# Designing a nanobody against ribosomal RNA large subunit methyltransferase H

The target is ribosomal RNA large subunit methyltransferase H from a Gammaproteobacteria bacterium.

Target sequence: MRLEVISISNKLTKWEDETLRFYLKQISSFANITIQNIKPAQGRNLSIREVQTNEEKNISKRIKPDSLIISFDRKGKQLDSLQFADLTQKFLSSGRSCSLIIGGSYGLSESFLAKSDHVISFSALTFPHKLFKILLIEQLYRSITIIQNKSYHK

The site is mostly helical. It includes target Trp15, Glu16, Thr19, Phe22 and Tyr23 in one stretch and Leu135, Glu138 and Arg142 in another, with loops supplying Asn10, Ser105, Phe127 and Pro128.

The binder is a 122-residue nanobody with this starting sequence: QVQLQESGGGLVQAGGSLRLSCAASGTGSTIILMGWYRQAPGKERELVAGITILGTPYYADSVKGRFTISRDNAKNTVYLQMNSLKPEDTAVYYCAVVAVSRSNPYESYDYWGQGTQVTVSS

Backbone model:
Amino acid sequence: MRLEVISISNKLTKWEDETLRFYLKQISSFANITIQNIKPAQGRNLSIREVQTNEEKNISKRIKPDSLIISFDRKGKQLDSLQFADLTQKFLSSGRSCSLIIGGSYGLSESFLAKSDHVISFSALTFPHKLFKILLIEQLYRSITIIQNKSYHK
Amino acid sequence: QVQLQESGGGLVQAGGSLRLSCAASGTGSTIILMGWYRQAPGKERELVAGITILGTPYYADSVKGRFTISRDNAKNTVYLQMNSLKPEDTAVYYCAVVAVSRSNPYESYDYWGQGTQVTVSS
Repeated sequence: MRLEVISISNKLTKWEDETLRFYLKQISSFANITIQNIKPAQGRNLSIREVQTNEEKNISKRIKPDSLIISFDRKGKQLDSLQFADLTQKFLSSGRSCSLIIGGSYGLSESFLAKSDHVISFSALTFPHKLFKILLIEQLYRSITIIQNKSYHK
Repeated sequence: QVQLQESGGGLVQAGGSLRLSCAASGTGSTIILMGWYRQAPGKERELVAGITILGTPYYADSVKGRFTISRDNAKNTVYLQMNSLKPEDTAVYYCAVVAVSRSNPYESYDYWGQGTQVTVSS
């Protein structure tokens, strides 16, 4: 099972990166996860559409053919931990590669979201964009513990 | 600016327990990550435990099963319950948080407490 996280983000601080690495270590025996970071397309004269177009072009280059495309965006369906664990179990059991997409600060365009197999929102709260991958990896770890050992959720 | 107030350190016998707390106050910046580092004399500062705003804790291998981290998001306070303490747990314990800039979603800042001494006698 291969999960590819494709994220538009700046560099994490040292301790943010240590946090991400701790969660990844917990998952590594269960799933093969790769993380690809793409710098935000920011400039002084770029419109929102130009930023989104540039970022989505770079994301699309990295999506493997025939992979499930799972986009994380504010417009997505909000799932609780059990619902996300159920969905994660379906991804892990499908035999297909999954591309987990986190867009930049302006989000993903409606045309990109329409191509996604799932569009998910973690929370109604606005999170700092570079930290979304940490929170995604945390939620994947939680989902695995639900699947394997329900007592962890207590 | 985020300000951190640590408490709960002290001297304790091996096998004993202590509970550290750290209250974060400031401008209302979102605090995404909270945790504890420690530094023993002559050693590098090391991560002990951390917990995100979503609440899944993580621990250094040396403290798993003995230490429990928790946070109260309403109070912006993180706690470290330290049980079965050993002399090698002797260190200055530092509260650390990551707070996010409200004006720039690409910025976050690390804030550190002053440190609280924990001494475990044999």

Numbering is sequential along each chain and follows no antibody scheme. All structures and binding effects here are computed, not measured. Each mutant alters the binder and is compared with the parent, the best design at that point.

1. Does L54D, in CDR2, reduce the binder's predicted affinity for the target? Yes, it reduces it sharply. Leu54 rests against target Leu135, Glu138 and Gln139, and its backbone hydrogen-bonds to Arg142. The mutant cannot be placed reliably on the target, so its contacts are unknown, but trading a nonpolar side chain for an acid beside Glu138 is a plausible cause.

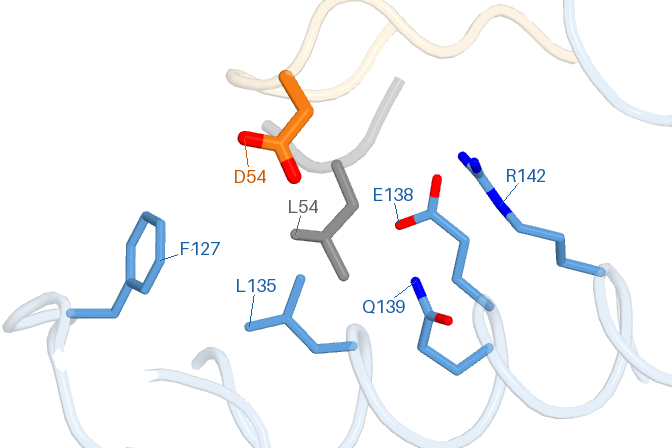
L54D near target Leu135, Glu138, Gln139 and Arg142, with the old side chain gray, the new one orange and target residues blue. Dashes in these pictures mark polar contacts in a single prediction; some don't hold up in repeat predictions, and the text doesn't count them.

2. What does Y58M, in CDR2, do to the modelled strength of the complex? It strengthens it, and this mutant becomes the parent. Tyr58 lies against target Thr19, Phe22 and Tyr23 and hydrogen-bonds to Thr19. Met58 gives up that bond but still meets Thr19 and Phe22, while binder Asp110 gains a hydrogen bond to the backbone of target Trp15. A flexible, nonpolar side chain may settle more easily on this partly aromatic surface.

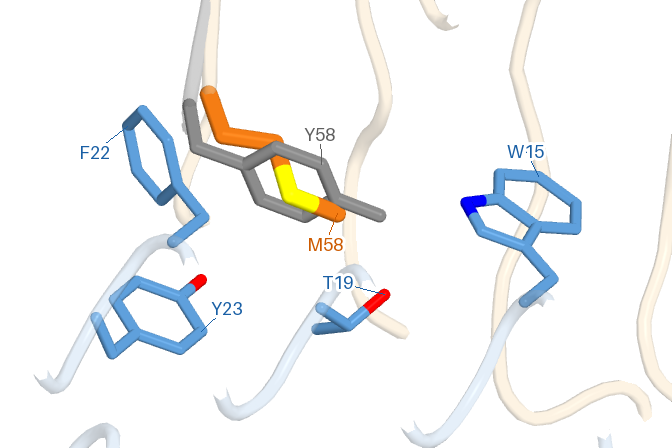
Y58M beside target Trp15, Thr19, Phe22 and Tyr23.

3. In what direction, if any, does L54D move predicted binding now that Met58 is present? Downward. Asp54 forms a salt bridge with target Arg142, but it loses leucine's packing against Leu135 and brings a negative charge close to Glu138. Binder Thr56 also loses its backbone hydrogen bond to Glu138. The salt bridge apparently cannot repay these costs, and Leu54 stays.

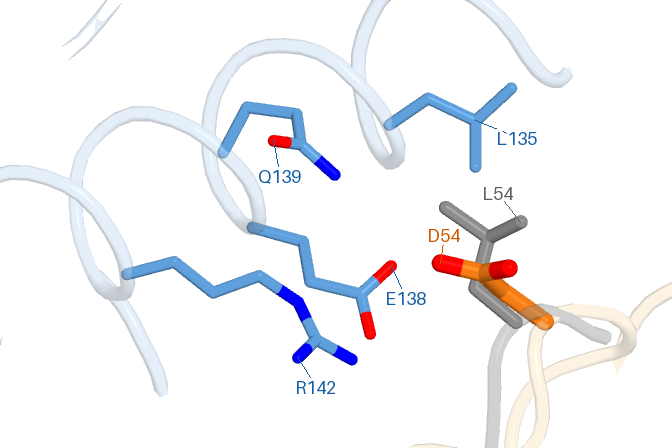
L54D among target Leu135, Glu138, Gln139 and Arg142.

4. True or false: compared with the parent, Y106S in CDR3 alters computed binding very little? True, so the parent stands. Binder Tyr106 lies against target Pro40, Gly104, Ser105 and His129. Serine loses that packing but retains a backbone hydrogen bond to target Asn10 and one hydrogen bond to Ser105. The ring seems to add little net benefit, despite the surface it covers.

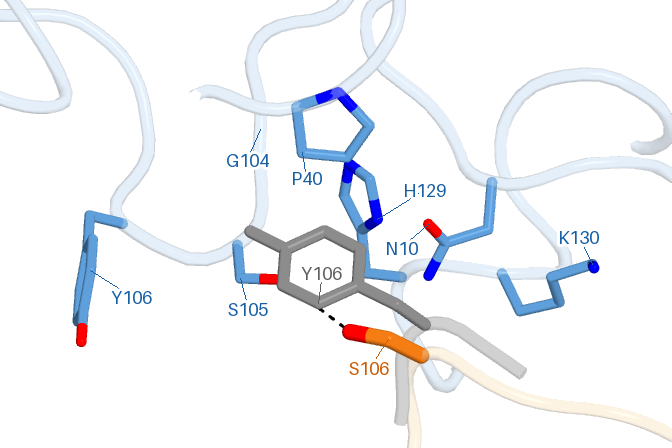
Y106S with target Asn10, Pro40, Gly104, Ser105 and His129.

5. What verdict describes the predicted binding consequence of Y59S, in CDR2? None. Both tyrosine and serine only graze target Phe22, which suggests there is little here to lose. Hydrogen bonds from binder Leu54 and Thr56 to target Arg142 disappear without evident cost. The change is not kept.

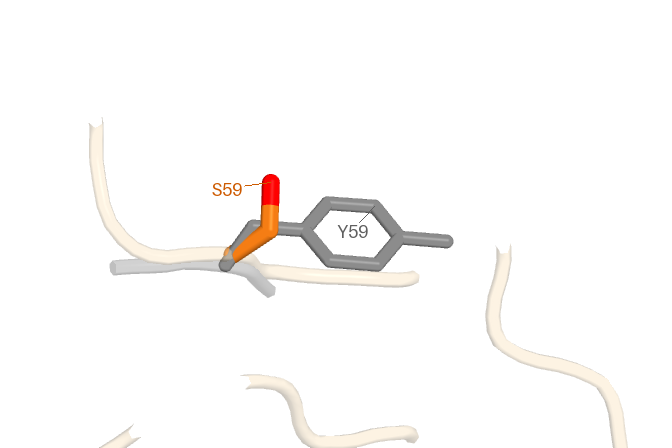
Y59S, with no target residue near enough to be drawn.

6. Is Y59W expected to leave the target bound more firmly than the parent does? No, about as firmly. Tryptophan, like tyrosine, makes only glancing contact with target Phe22, and the backbone bond from binder Leu54 to target Arg142 again drops out. A larger ring apparently finds nothing useful to grip, and Tyr59 remains.

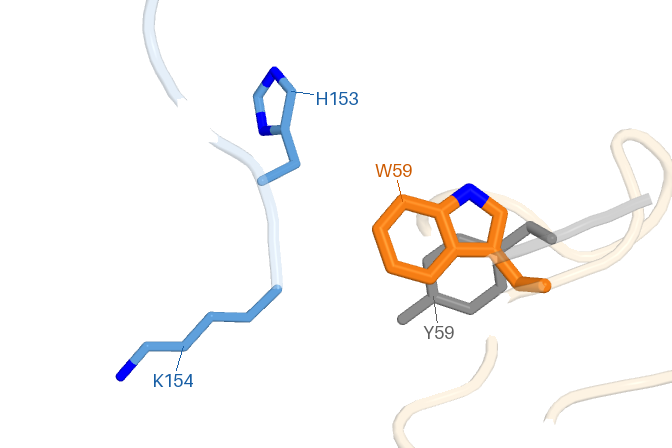
Y59W with target His153 and Lys154.

7. Does T52L, in CDR2, reduce predicted affinity? No, it leaves it about as it is. Thr52 touches target Tyr23 and Glu138 and hydrogen-bonds to the latter. Leucine keeps the packing but has no hydroxyl for the bond. Gains elsewhere may compensate, including a backbone hydrogen bond from binder Ile53 to Glu138 and contact between binder Ile32 and target Ile134. The parent keeps Thr52.

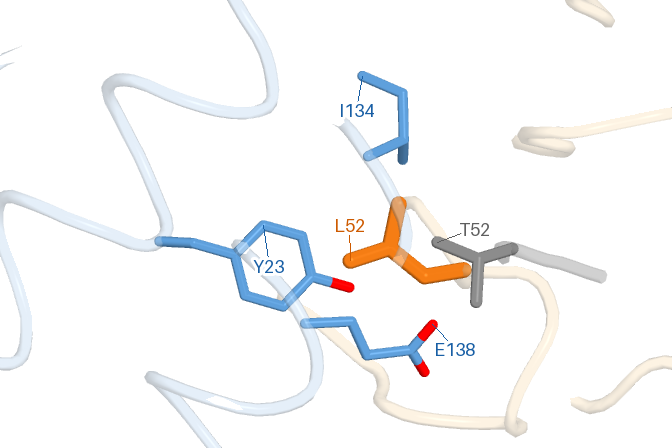
T52L beside target Tyr23, Ile134 and Glu138.

8. What does L33D, in CDR1, do to the computed strength of the complex? It weakens it greatly, and the change is dropped. Leu33 nestles against target Trp15, Glu16 and Thr19. No trustworthy bound arrangement emerges for the mutant, but aspartate would probably cover the tryptophan poorly and be repelled by Glu16.

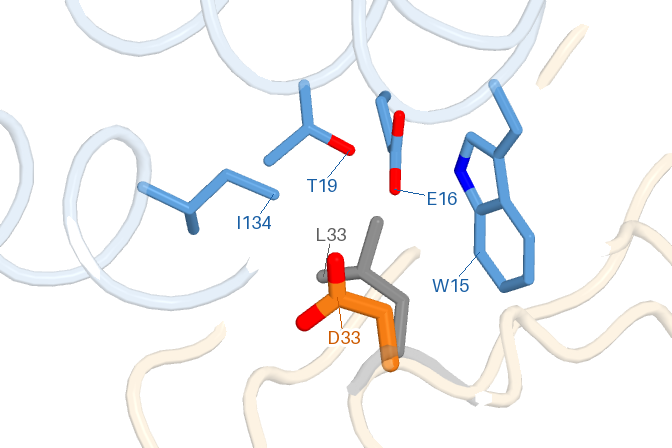
L33D, overlaid on the parent's pose, with target Trp15, Glu16, Thr19 and Ile134.

9. In what direction, if any, does Y59D move modelled binding? It stays put, and so does the parent. Aspartate merely brushes target Phe22, as tyrosine does. With small, bulky and acidic replacements all tolerated, binder position 59 appears to lie outside the working interface.

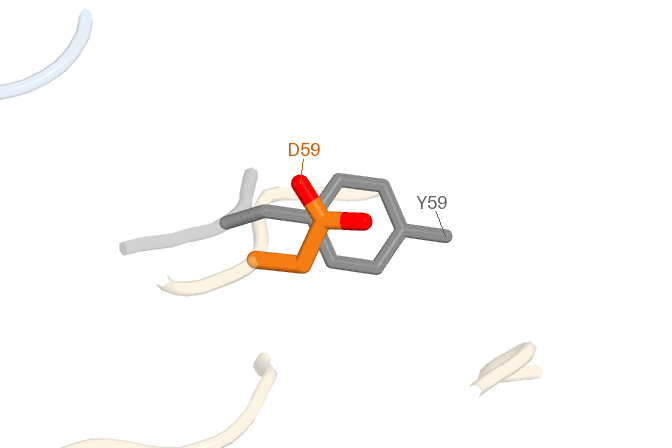
Y59D, with no target residue within drawing range.

10. True or false: Y106D makes very little difference to predicted binding? False; it improves, and this mutant becomes the parent. Asp106 sheds the ring's packing and keeps hydrogen bonds to target Asn10 and Ser105. Serine does the same without a gain, so these contacts do not explain the result. Longer-range attraction to nearby target Lys130 is one possibility, although no salt bridge appears.

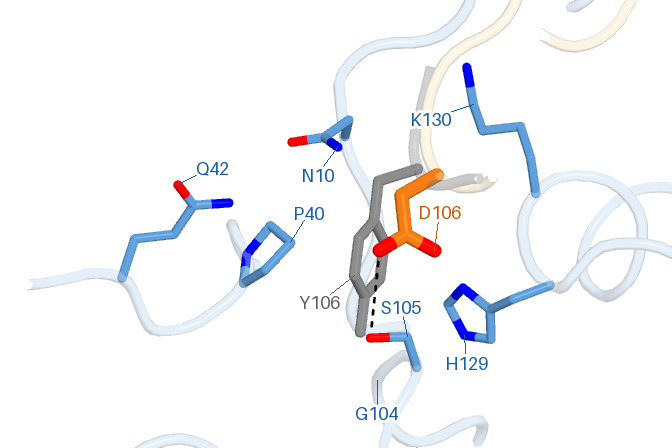
Y106D near target Asn10, Ser105, His129 and Lys130.

11. What is the expected binding consequence of V98S+P105E, both in CDR3? Improvement, and both changes pass into the parent. Val98 touches target Trp15 and Glu16, whereas Ser98 leaves Trp15 and adds a hydrogen bond to Glu16. Binder Pro105 skims target Pro128, His129 and Lys130, and Glu105 skims only Lys130. Binder Ile32 and Thr52 also gain contact with target Phe127 and Leu135, respectively. A hydroxyl beside an acid and an acid near a lysine are both reasonable pairings, but neither change is tested alone, so the credit cannot be assigned.

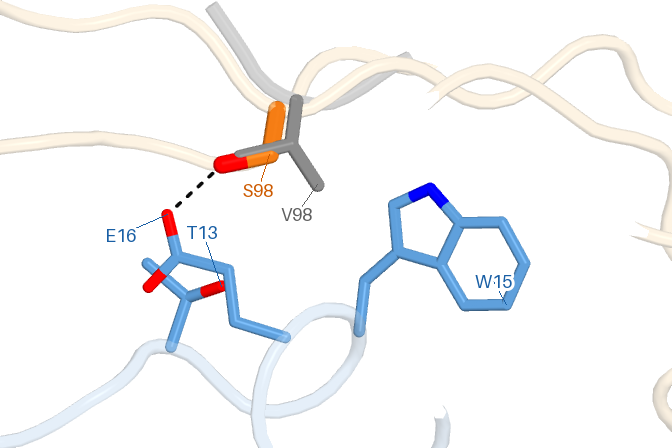
V98S beside target Thr13, Trp15 and Glu16.

12. Is the target predicted to be held more firmly with S98E than with the parent? No, far less firmly, so Ser98 stays. Glu98 still touches target Glu16, but a close pair of negative charges replaces the hydrogen bond. Contacts shift elsewhere too, with binder Leu33 leaving Glu16 and binder Leu47 leaving target Trp15. Repulsion, perhaps aggravated by the longer side chain, is the likely cause.

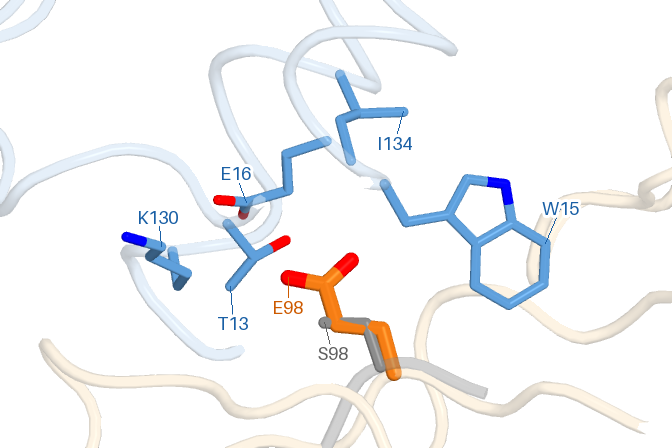
S98E with target Thr13, Trp15, Glu16, Lys130 and Ile134.

13. Does I53H, in CDR2, reduce computed affinity? Yes, it reduces it, and Ile53 is retained. Isoleucine spans target Phe127 and Leu135, whereas histidine reaches only Phe127, and binder Thr52 loses Leu135 as well. A flat, polar ring seems a poorer match for this hydrophobic patch.

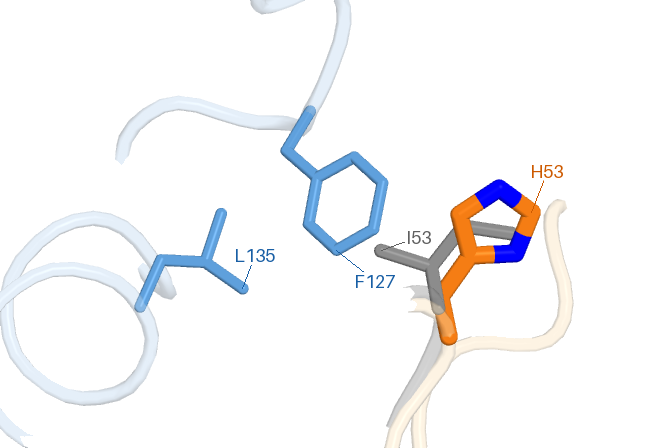
I53H next to target Phe127 and Leu135.

14. What does L54F do to the predicted strength of the complex? It weakens it, so the parent stands. Phe54 keeps leucine's contacts with target Leu135 and Glu138 and adds Phe127, but loses the backbone hydrogen bond to Arg142. Other mutants lose that bond harmlessly, so the ring's bulk or shape is a likelier explanation. Taken with L54D, this suggests that both nonpolar character and fit matter here.

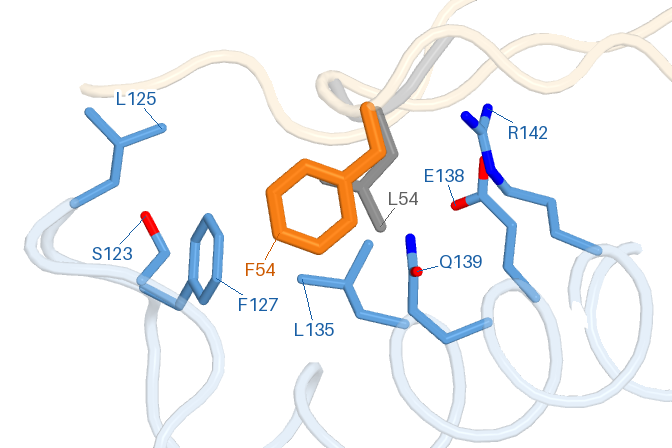
L54F among target Phe127, Leu135, Glu138 and Arg142.

15. In what direction, if any, does L33F+T56Y, spanning CDR1 and CDR2, move expected binding? Steeply downward, and neither change is kept. Phe33 holds on to target Trp15 but loses Glu16 and Thr19. Binder Thr56 fits against target Tyr23, Glu138 and Tyr141, hydrogen-bonding through its backbone to the first two and through its hydroxyl to Glu138. Tyr56 loses those bonds and simply leans on target Glu138 and Arg142. Either ring may be too large for its place, but their effects cannot be separated.

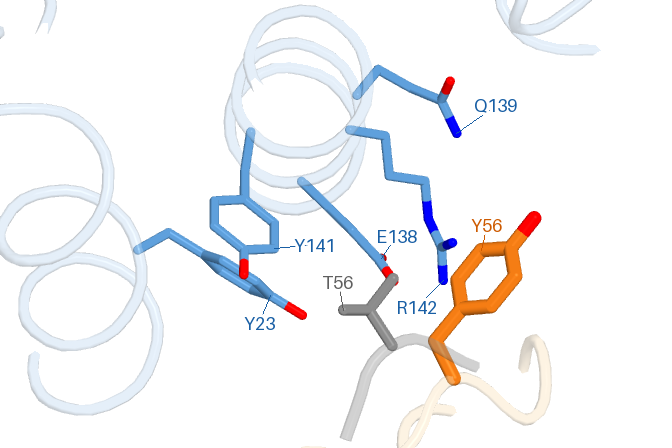
T56Y with target Tyr23, Glu138, Tyr141 and Arg142.

The best design is mutant 11, which carries Y58M+V98S+P105E+Y106D. It is predicted to bind far better than the starting nanobody, with moderate confidence in the modelled interface.

Final sequence: QVQLQESGGGLVQAGGSLRLSCAASGTGSTIILMGWYRQAPGKERELVAGITILGTPMYADSVKGRFTISRDNAKNTVYLQMNSLKPEDTAVYYCAVSAVSRSNEDESYDYWGQGTQVTVSS

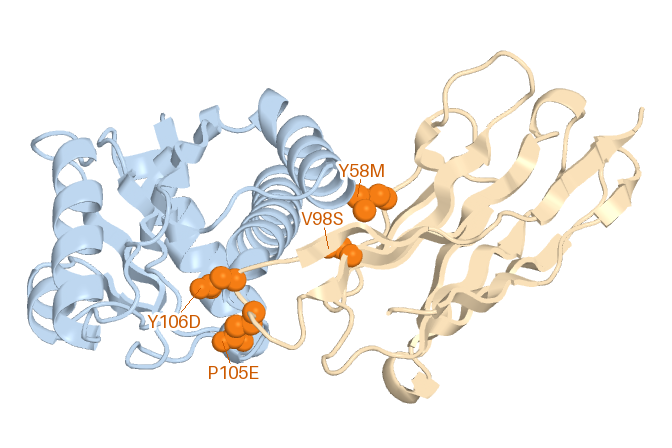
The whole final complex, with the target pale blue, the binder pale orange and side chains that differ from the start as orange spheres.

The predictions favor a binder that covers this target's hydrophobic patches with medium-sized, nonaromatic side chains: Leu33 on target Trp15, Met58 on Thr19 and Phe22, and Ile53 and Leu54 around Leu135. In the favored design, small hydroxyl-bearing residues meet the target's acids, with binder Thr52 and Thr56 bonding to Glu138 and binder Ser98 and Ser108 to Glu16, although position 52 also accepts leucine. Aspartate is preferred at binder position 106, Ser98 and Glu105 are supported as an improvement only together, and position 59 is indifferent to the replacements tried.

The predictions argue against acids at binder positions 33, 54 and 98, which face target Glu16 or Glu138. They also disfavor histidine at 53, phenylalanine at 54, and aromatic rings placed together at 33 and 56.